# Reading a nanobody interface with a Devosia Rap1a-domain protein

The starting design is a 116-residue nanobody set against a helical face of its target, a Rap1a immunity protein domain-containing protein from Devosia, possibly represented here by a single domain. Every structure and outcome below is a model's prediction, untested by experiment.

Target sequence: MRGLALTATLFLVSPVAAEEPSAWQQQKCALYIDAWARALDSIGSDDINYNFLATNENFIASGCTEQIAICPRSNQERDIADLITLVMMNEGAASTFLPFRCPAE

Starting nanobody: QVQLVESGGGLVQPGGRLRLSCAASGFDFSTYPMQWYRQSPGTERELVAAILPISGISDYGDSVKGRFTISRDNAKTTVYLEMNSLKPEDTATYYCSADVRNPQYWGRGTQVTVSS

Residues are numbered sequentially along each chain, without an antibody numbering scheme. The nanobody's CDR2 loop makes most of the contacts. Its L52 lies against target Y50, L53, A54 and E57, while its I54 and S55 hydrogen bond to target E57. On the flanks, CDR1 reaches target A61 through Y32, and CDR3 reaches target N58 and E66 through R101.

All substitutions are in the nanobody. Each variant is built on and compared with the reference, the best design so far, which at first is the starting design.

## The rim of the interface

What happens with T31->K + S58->A? T31 in CDR1 only grazes target A61, and S58 in CDR2 only grazes target Y50.

Prediction: The modelled interface is about as good as before, and the reference stays. Both new residues make the same glancing contacts, which probably leaves their chemistry little to act on.

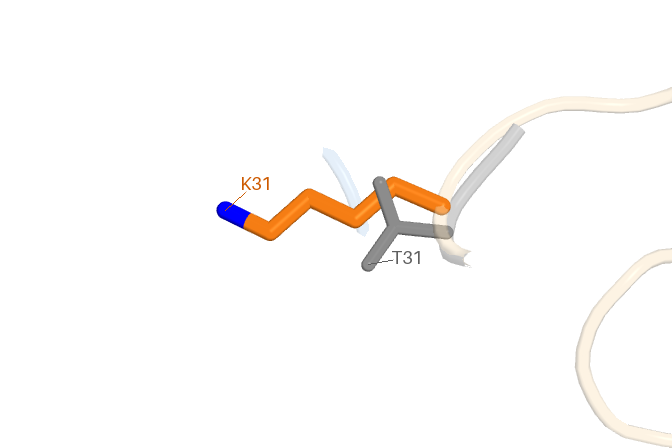
T31->K, with no target residue near enough to draw; close-ups show the old side chain in gray, the new one in orange and target residues in blue. These views use one predicted model apiece and draw its polar contacts as dashes; some don't hold up in repeat predictions, and the text doesn't count them.

How does N102->D fare? This CDR3 asparagine has no steady contact with the target.

Prediction: The variant is disfavored by the calculation and has no reliable placement. The contacts do not explain this, though added negative charge might be unwelcome against an acidic target.

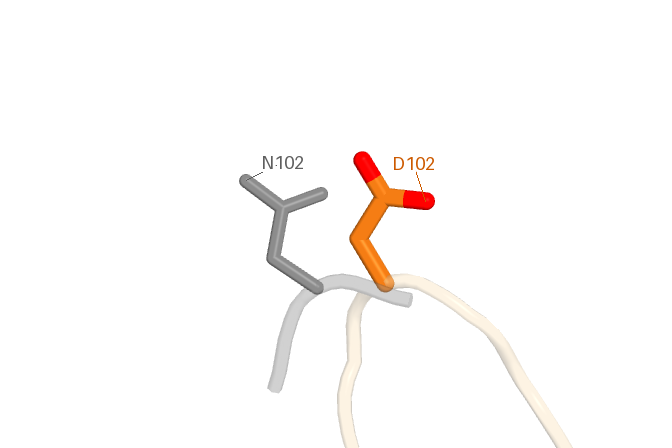
N102->D, with no target residue close enough to show.

## CDR2 and the target's helical face

What follows from I51->T + L52->A + D99->G? In CDR2, I51 brushes target Y50, and L52 covers target Y50, L53, A54 and E57. D99 in CDR3 skims target N58.

Prediction: The modelled interface deteriorates, and no dependable pose emerges. Alanine is probably too small to cover leucine's patch, but the other two substitutions may share the blame.

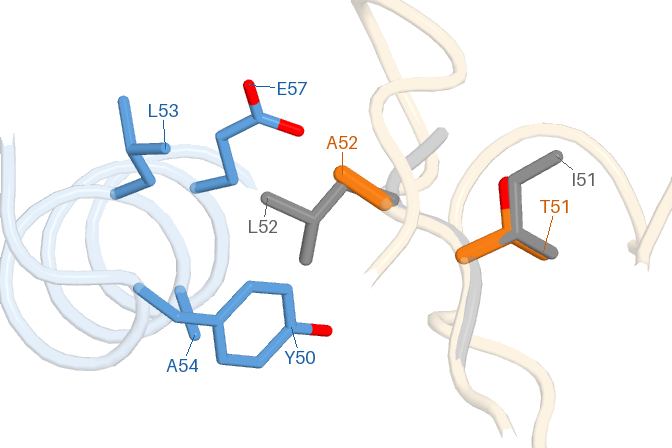
L52->A and I51->T laid onto the reference pose, beside target Y50, L53, A54 and E57.

What about L52->R + D59->I? Both CDR2 residues rest on target Y50, with L52 also spanning the neighboring helix surface.

Prediction: This pair is predicted to bind worse, and its position on the target is uncertain. Arginine could in principle pair with target E57, but it brings a charge onto a largely nonpolar patch. Its effect cannot be separated from that of I59.

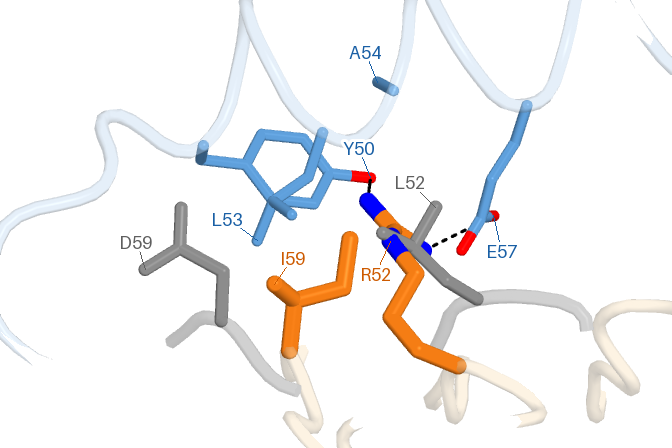
L52->R and D59->I near target Y50, L53, A54 and E57.

Does I57->L make a difference? The CDR2 isoleucine leans on target L53.

Prediction: Leucine is inferior by the score, with no trustworthy pose. The two residues are alike in size and greasiness, so shape is the likely issue: isoleucine branches nearer the backbone, which may suit this contact or brace the loop.

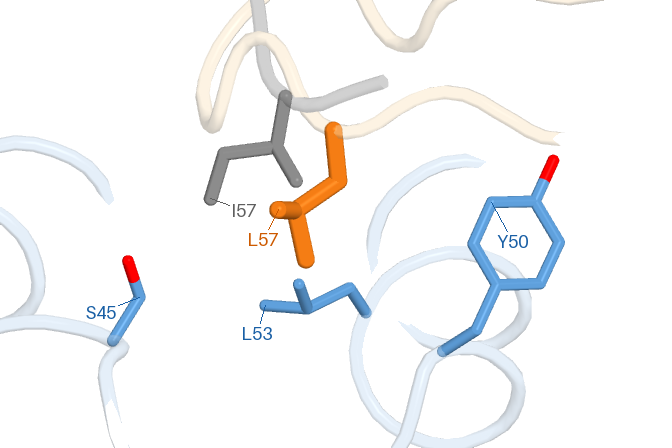
I57->L with target S45, Y50 and L53.

How do things stand with P53->K + I57->Y? In CDR2, P53 makes slight contact with target E57, and I57 sits against target L53.

Prediction: The calculation disfavors the variant and cannot settle its placement. Losing proline may loosen the loop, and tyrosine, like leucine, may be a poor match for isoleucine's shape.

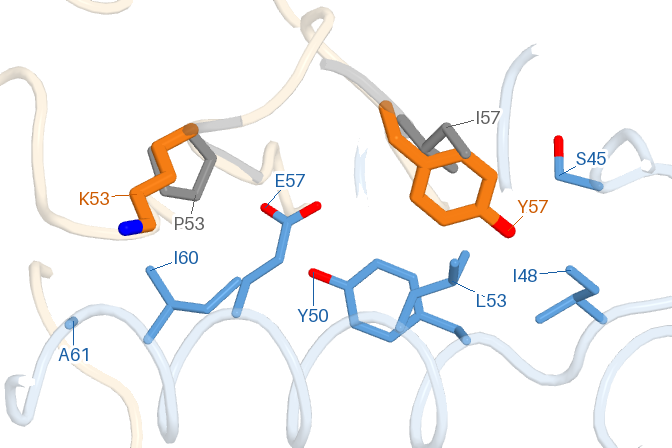
I57->Y and P53->K overlaid on the reference pose, with target residues including Y50, L53 and E57.

What comes of A50->M + D59->W + R101->S? In CDR2, A50 grazes target Y50 and D59 rests against it. R101 in CDR3 lies on target N58 and forms a salt bridge with target E66.

Prediction: Binding is predicted to be worse, and the pose is unresolved. Two larger side chains may crowd target Y50, while serine cannot keep the salt bridge. No single cause stands out.

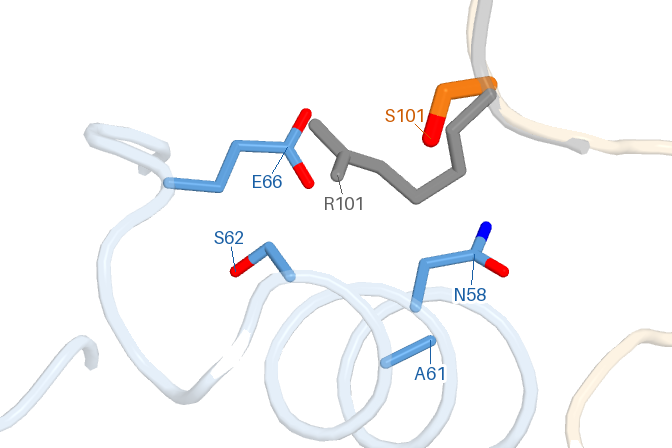
R101->S laid onto the reference pose, near target N58, A61, S62 and E66.

What does S55->T do? This CDR2 serine hydrogen bonds to target E57 through both its backbone and its side chain.

Prediction: The modelled interface deteriorates, leaving no convincing pose. Threonine keeps the hydroxyl, so its extra methyl group may disturb the local geometry that lines up those bonds.

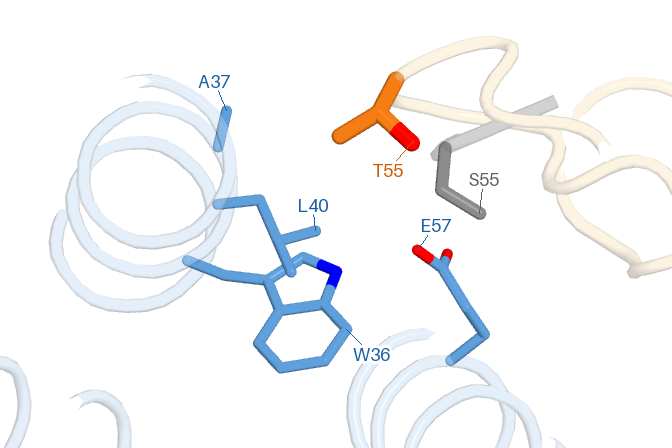
S55->T among target W36, A37, L40 and E57.

What is the effect of P53->F + S55->D + D59->S, all in CDR2? P53 skims target E57, S55 hydrogen bonds to it, and D59 contacts target Y50.

Prediction: By the score this variant is inferior, and the model is unsure where it sits. Aspartate at 55 would face the like charge of target E57, a plausible penalty, although the other substitutions could also contribute.

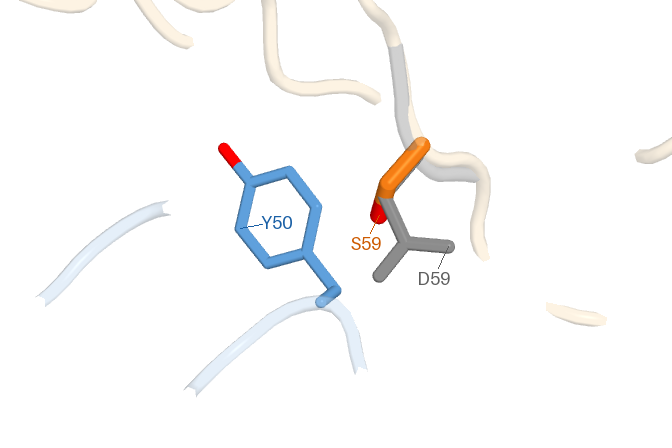
D59->S overlaid on the reference pose, next to target Y50.

Where does L52->M + P53->H + R101->L lead? L52 fills the middle of the CDR2 contact, P53 brushes target E57, and R101 in CDR3 engages target N58 and E66.

Prediction: The variant is predicted to bind worse and finds no reliable pose. Methionine and histidine are both more flexible than the residues they replace, which may unsettle CDR2. The role of L101 cannot be read from this combination.

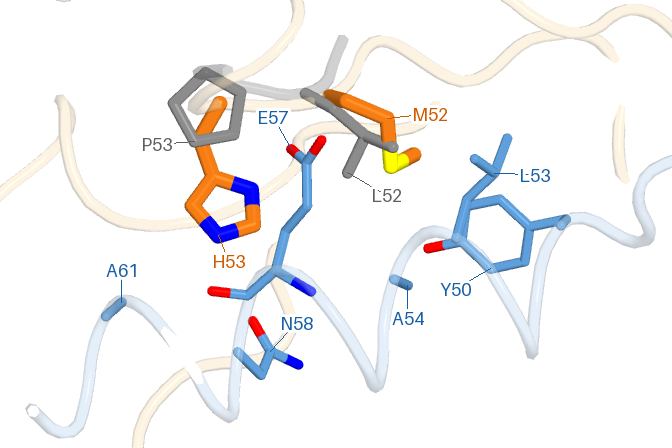
L52->M and P53->H with target Y50, L53, A54, E57, N58 and A61.

How does the model treat P33->L + L52->I? P33 in CDR1 lightly touches target N58, while L52 in CDR2 lies across the target helix.

Prediction: It disfavors the pair and gives no clear placement. Both new residues are nonpolar, so a change in fit or loop shape seems the likelier explanation than a change in polarity.

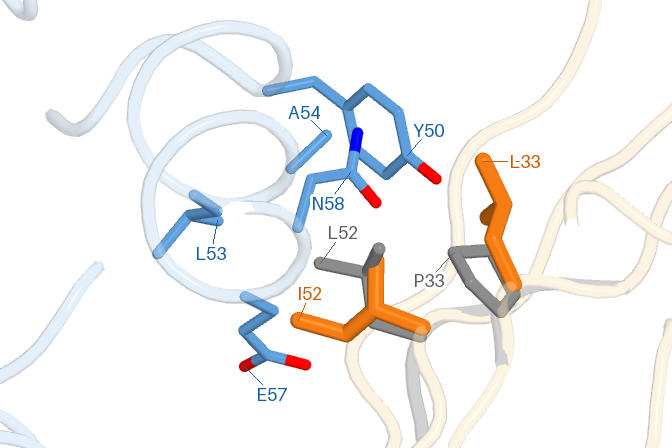
L52->I and P33->L laid onto the reference pose, by target Y50, L53, A54, E57 and N58.

What happens with S55->L? The CDR2 serine again starts with its hydrogen bonds to target E57.

Prediction: Leucine is inferior by the score, and its pose is doubtful. It has no hydroxyl to offer the glutamate and apparently gains nothing that compensates.

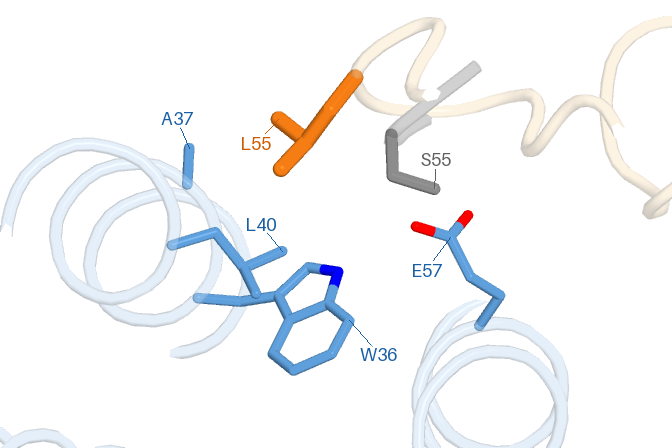
S55->L beside target W36, A37, L40 and E57.

What does L52->I do alone? This is the CDR2 leucine contacting target Y50, L53, A54 and E57.

Prediction: The modelled interface deteriorates, with no secure pose, so this substitution is enough to account for the result with P33->L + L52->I. Merely moving a methyl branch matters, suggesting that the patch selects for shape as well as nonpolar character.

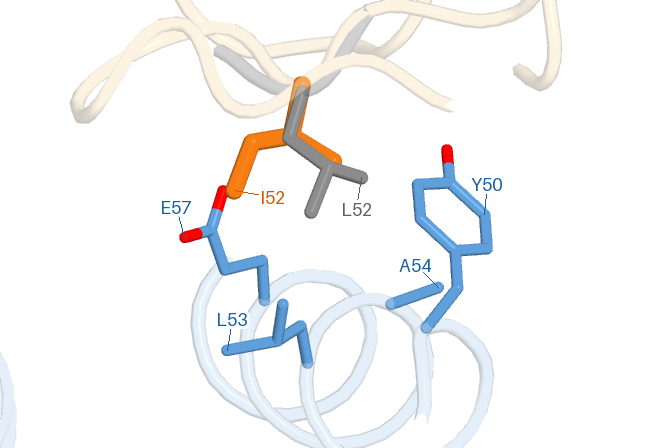
L52->I overlaid on the reference pose, against target Y50, L53, A54 and E57.

How does Y32->F + I54->L turn out? Y32 in CDR1 rests on target A61. I54 in CDR2 contacts target E57 and I60, and its backbone hydrogen bonds to that glutamate.

Prediction: Worse binding is expected, and the placement becomes uncertain. Either the missing hydroxyl or the altered branching could be responsible. The starting design is still the reference.

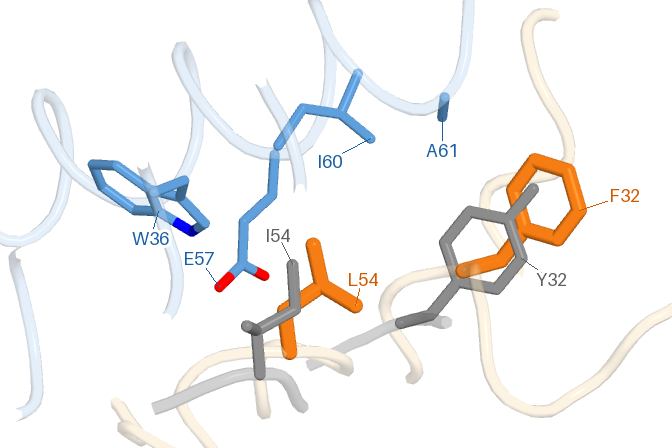
I54->L and Y32->F with target W36, E57, I60 and A61.

## CDR1 and CDR3 alongside CDR2

What results from T31->K + R101->L? T31 in CDR1 grazes target A61, and R101 in CDR3 lies on target N58 while pairing with target E66.

Prediction: The modelled interface improves, and this variant becomes the reference. K31 still only grazes target A61, whereas L101 gives up the salt bridge and settles against target A61 and S62. A nonpolar side chain may cover these small residues well, and an exposed salt bridge is often worth little. The contacts point toward L101, but neither substitution is tested alone.

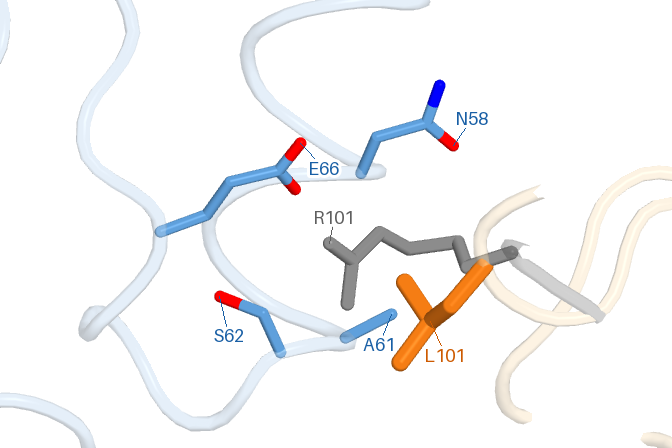
R101->L near target N58, A61, S62 and E66.

What about P33->E + S58->A + D99->S? P33 in CDR1 skims target N58, S58 in CDR2 skims target Y50, and D99 in CDR3 now has no steady target contact.

Prediction: The calculation strongly favors this variant, and all three substitutions enter the reference. The pose shifts, and E33 both lies against target Y50 and hydrogen bonds to it. A58 still brushes that tyrosine, and S99 lightly meets target N58. Elsewhere, L101 gains contact with target N58, while Y32 loses its hold on target A61.

A carboxylate is a good partner for a tyrosine hydroxyl, making E33 a plausible contributor. Removing the charge at 99 may help too, so the credit belongs to the set.

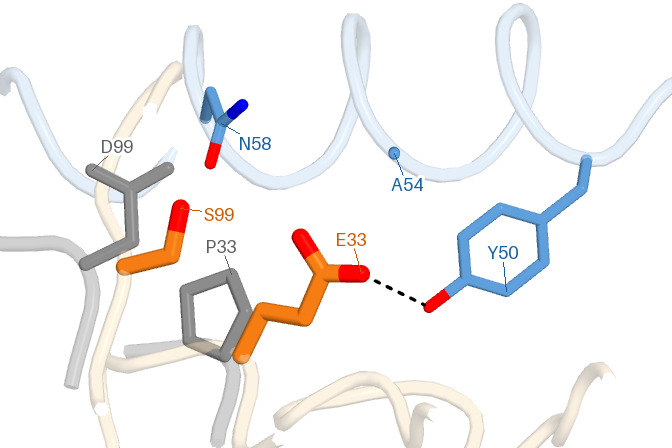
P33->E and D99->S with target Y50, A54 and N58.

What follows from K31->R + L52->Y? In the current reference, K31 in CDR1 rests on target A61, and L52 in CDR2 keeps its place over target Y50, L53, A54 and E57.

Prediction: The variant is predicted to bind far worse and has no credible pose. Tyrosine probably overfills the space that leucine occupies, consistent with the other losses at 52, though an effect of R31 cannot be excluded.

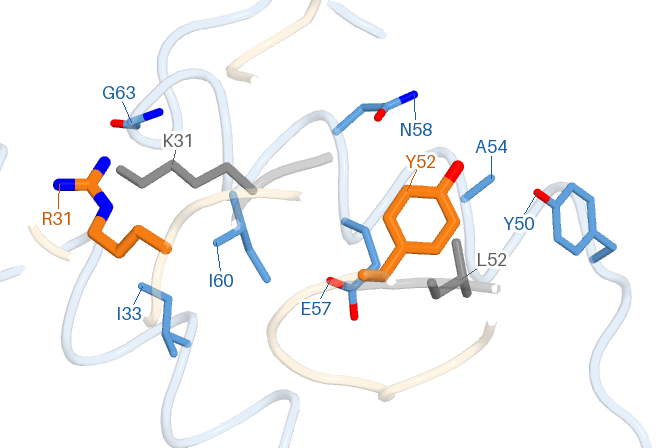
L52->Y and K31->R with target residues including Y50, A54, E57 and I60.

How does S55->K + L101->Y compare? S55 in CDR2 hydrogen bonds to target E57, and L101 in CDR3 lies against target N58.

Prediction: By the score it is roughly level, so the reference is kept. K55 trades the bonds to target E57 for contact with target A37 and L40 and a salt bridge to target D41. Y101 touches target N58, E66 and I68, hydrogen bonds through its backbone to target N58, and bonds to the backbone of target F59. Nanobody V100 also meets target N58.

These new contacts may simply offset what is lost. Serine at 55 thus appears replaceable, at least in this pairing, by a residue that finds another partner.

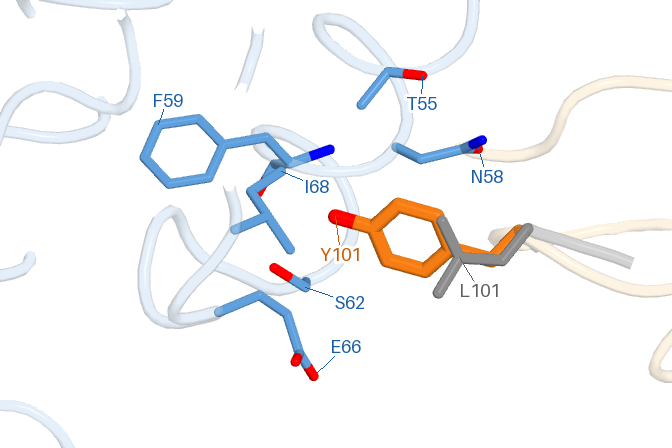
L101->Y among target T55, N58, F59, S62, E66 and I68.

What does P103->T change? This CDR3 proline makes no steady contact with the target.

Prediction: The variant is superior by the score and becomes the reference. T103 makes no steady contact either, but Y32 returns to target A61 and L101 leaves target N58. The effect is presumably indirect, perhaps because CDR3 can settle differently without proline's constraint.

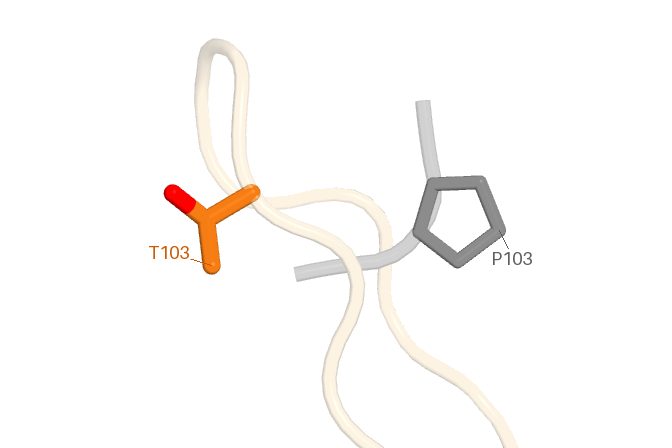
P103->T with the previous nanobody laid onto the new pose and no target residue near enough to draw.

## What this target wants from a binder

The best design overall carries T31->K + P33->E + S58->A + D99->S + R101->L + P103->T. It is predicted to bind far better than the starting design, although confidence in its modelled interface is only moderate.

Final nanobody: QVQLVESGGGLVQPGGRLRLSCAASGFDFSKYEMQWYRQSPGTERELVAAILPISGIADYGDSVKGRFTISRDNAKTTVYLEMNSLKPEDTATYYCSASVLNTQYWGRGTQVTVSS

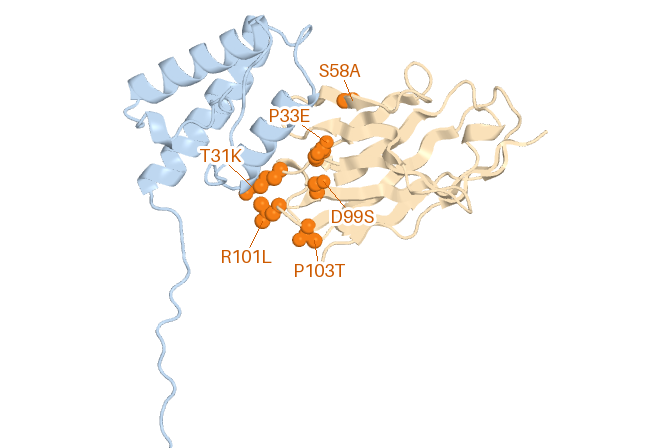
The whole final complex, with the target in pale blue, the nanobody in pale orange and the side chains that differ from the start as orange spheres.

The predictions favor keeping the CDR2 core. Nanobody L52 supplies a nonpolar side chain of suitable shape for target Y50, L53, A54 and E57, and every variant replacing it fares worse. I57 offers a branched contact to target L53, while I54 reaches target W36, E57 and I60. P53 rests on target E57, which takes hydrogen bonds from the backbones of I54 and S55 and from the serine's small polar side chain.

Around that core, the favored design meets target Y50 with the hydrogen-bonding E33 and with D59, and covers target A61 with the aromatic Y32. The gains come with substitutions in CDR1 and CDR3, including uncharged residues at 99 and 101 and threonine at 103, of which only the last is tested alone. The salt bridge to target E66 appears dispensable.

The calculations argue against swapping leucine and isoleucine at nanobody positions 52 or 57, placing threonine or leucine at 55, and putting aspartate at 102. Replacing P53 or bringing an acid next to target E57 also looks unfavorable, though that evidence comes only from combined substitutions.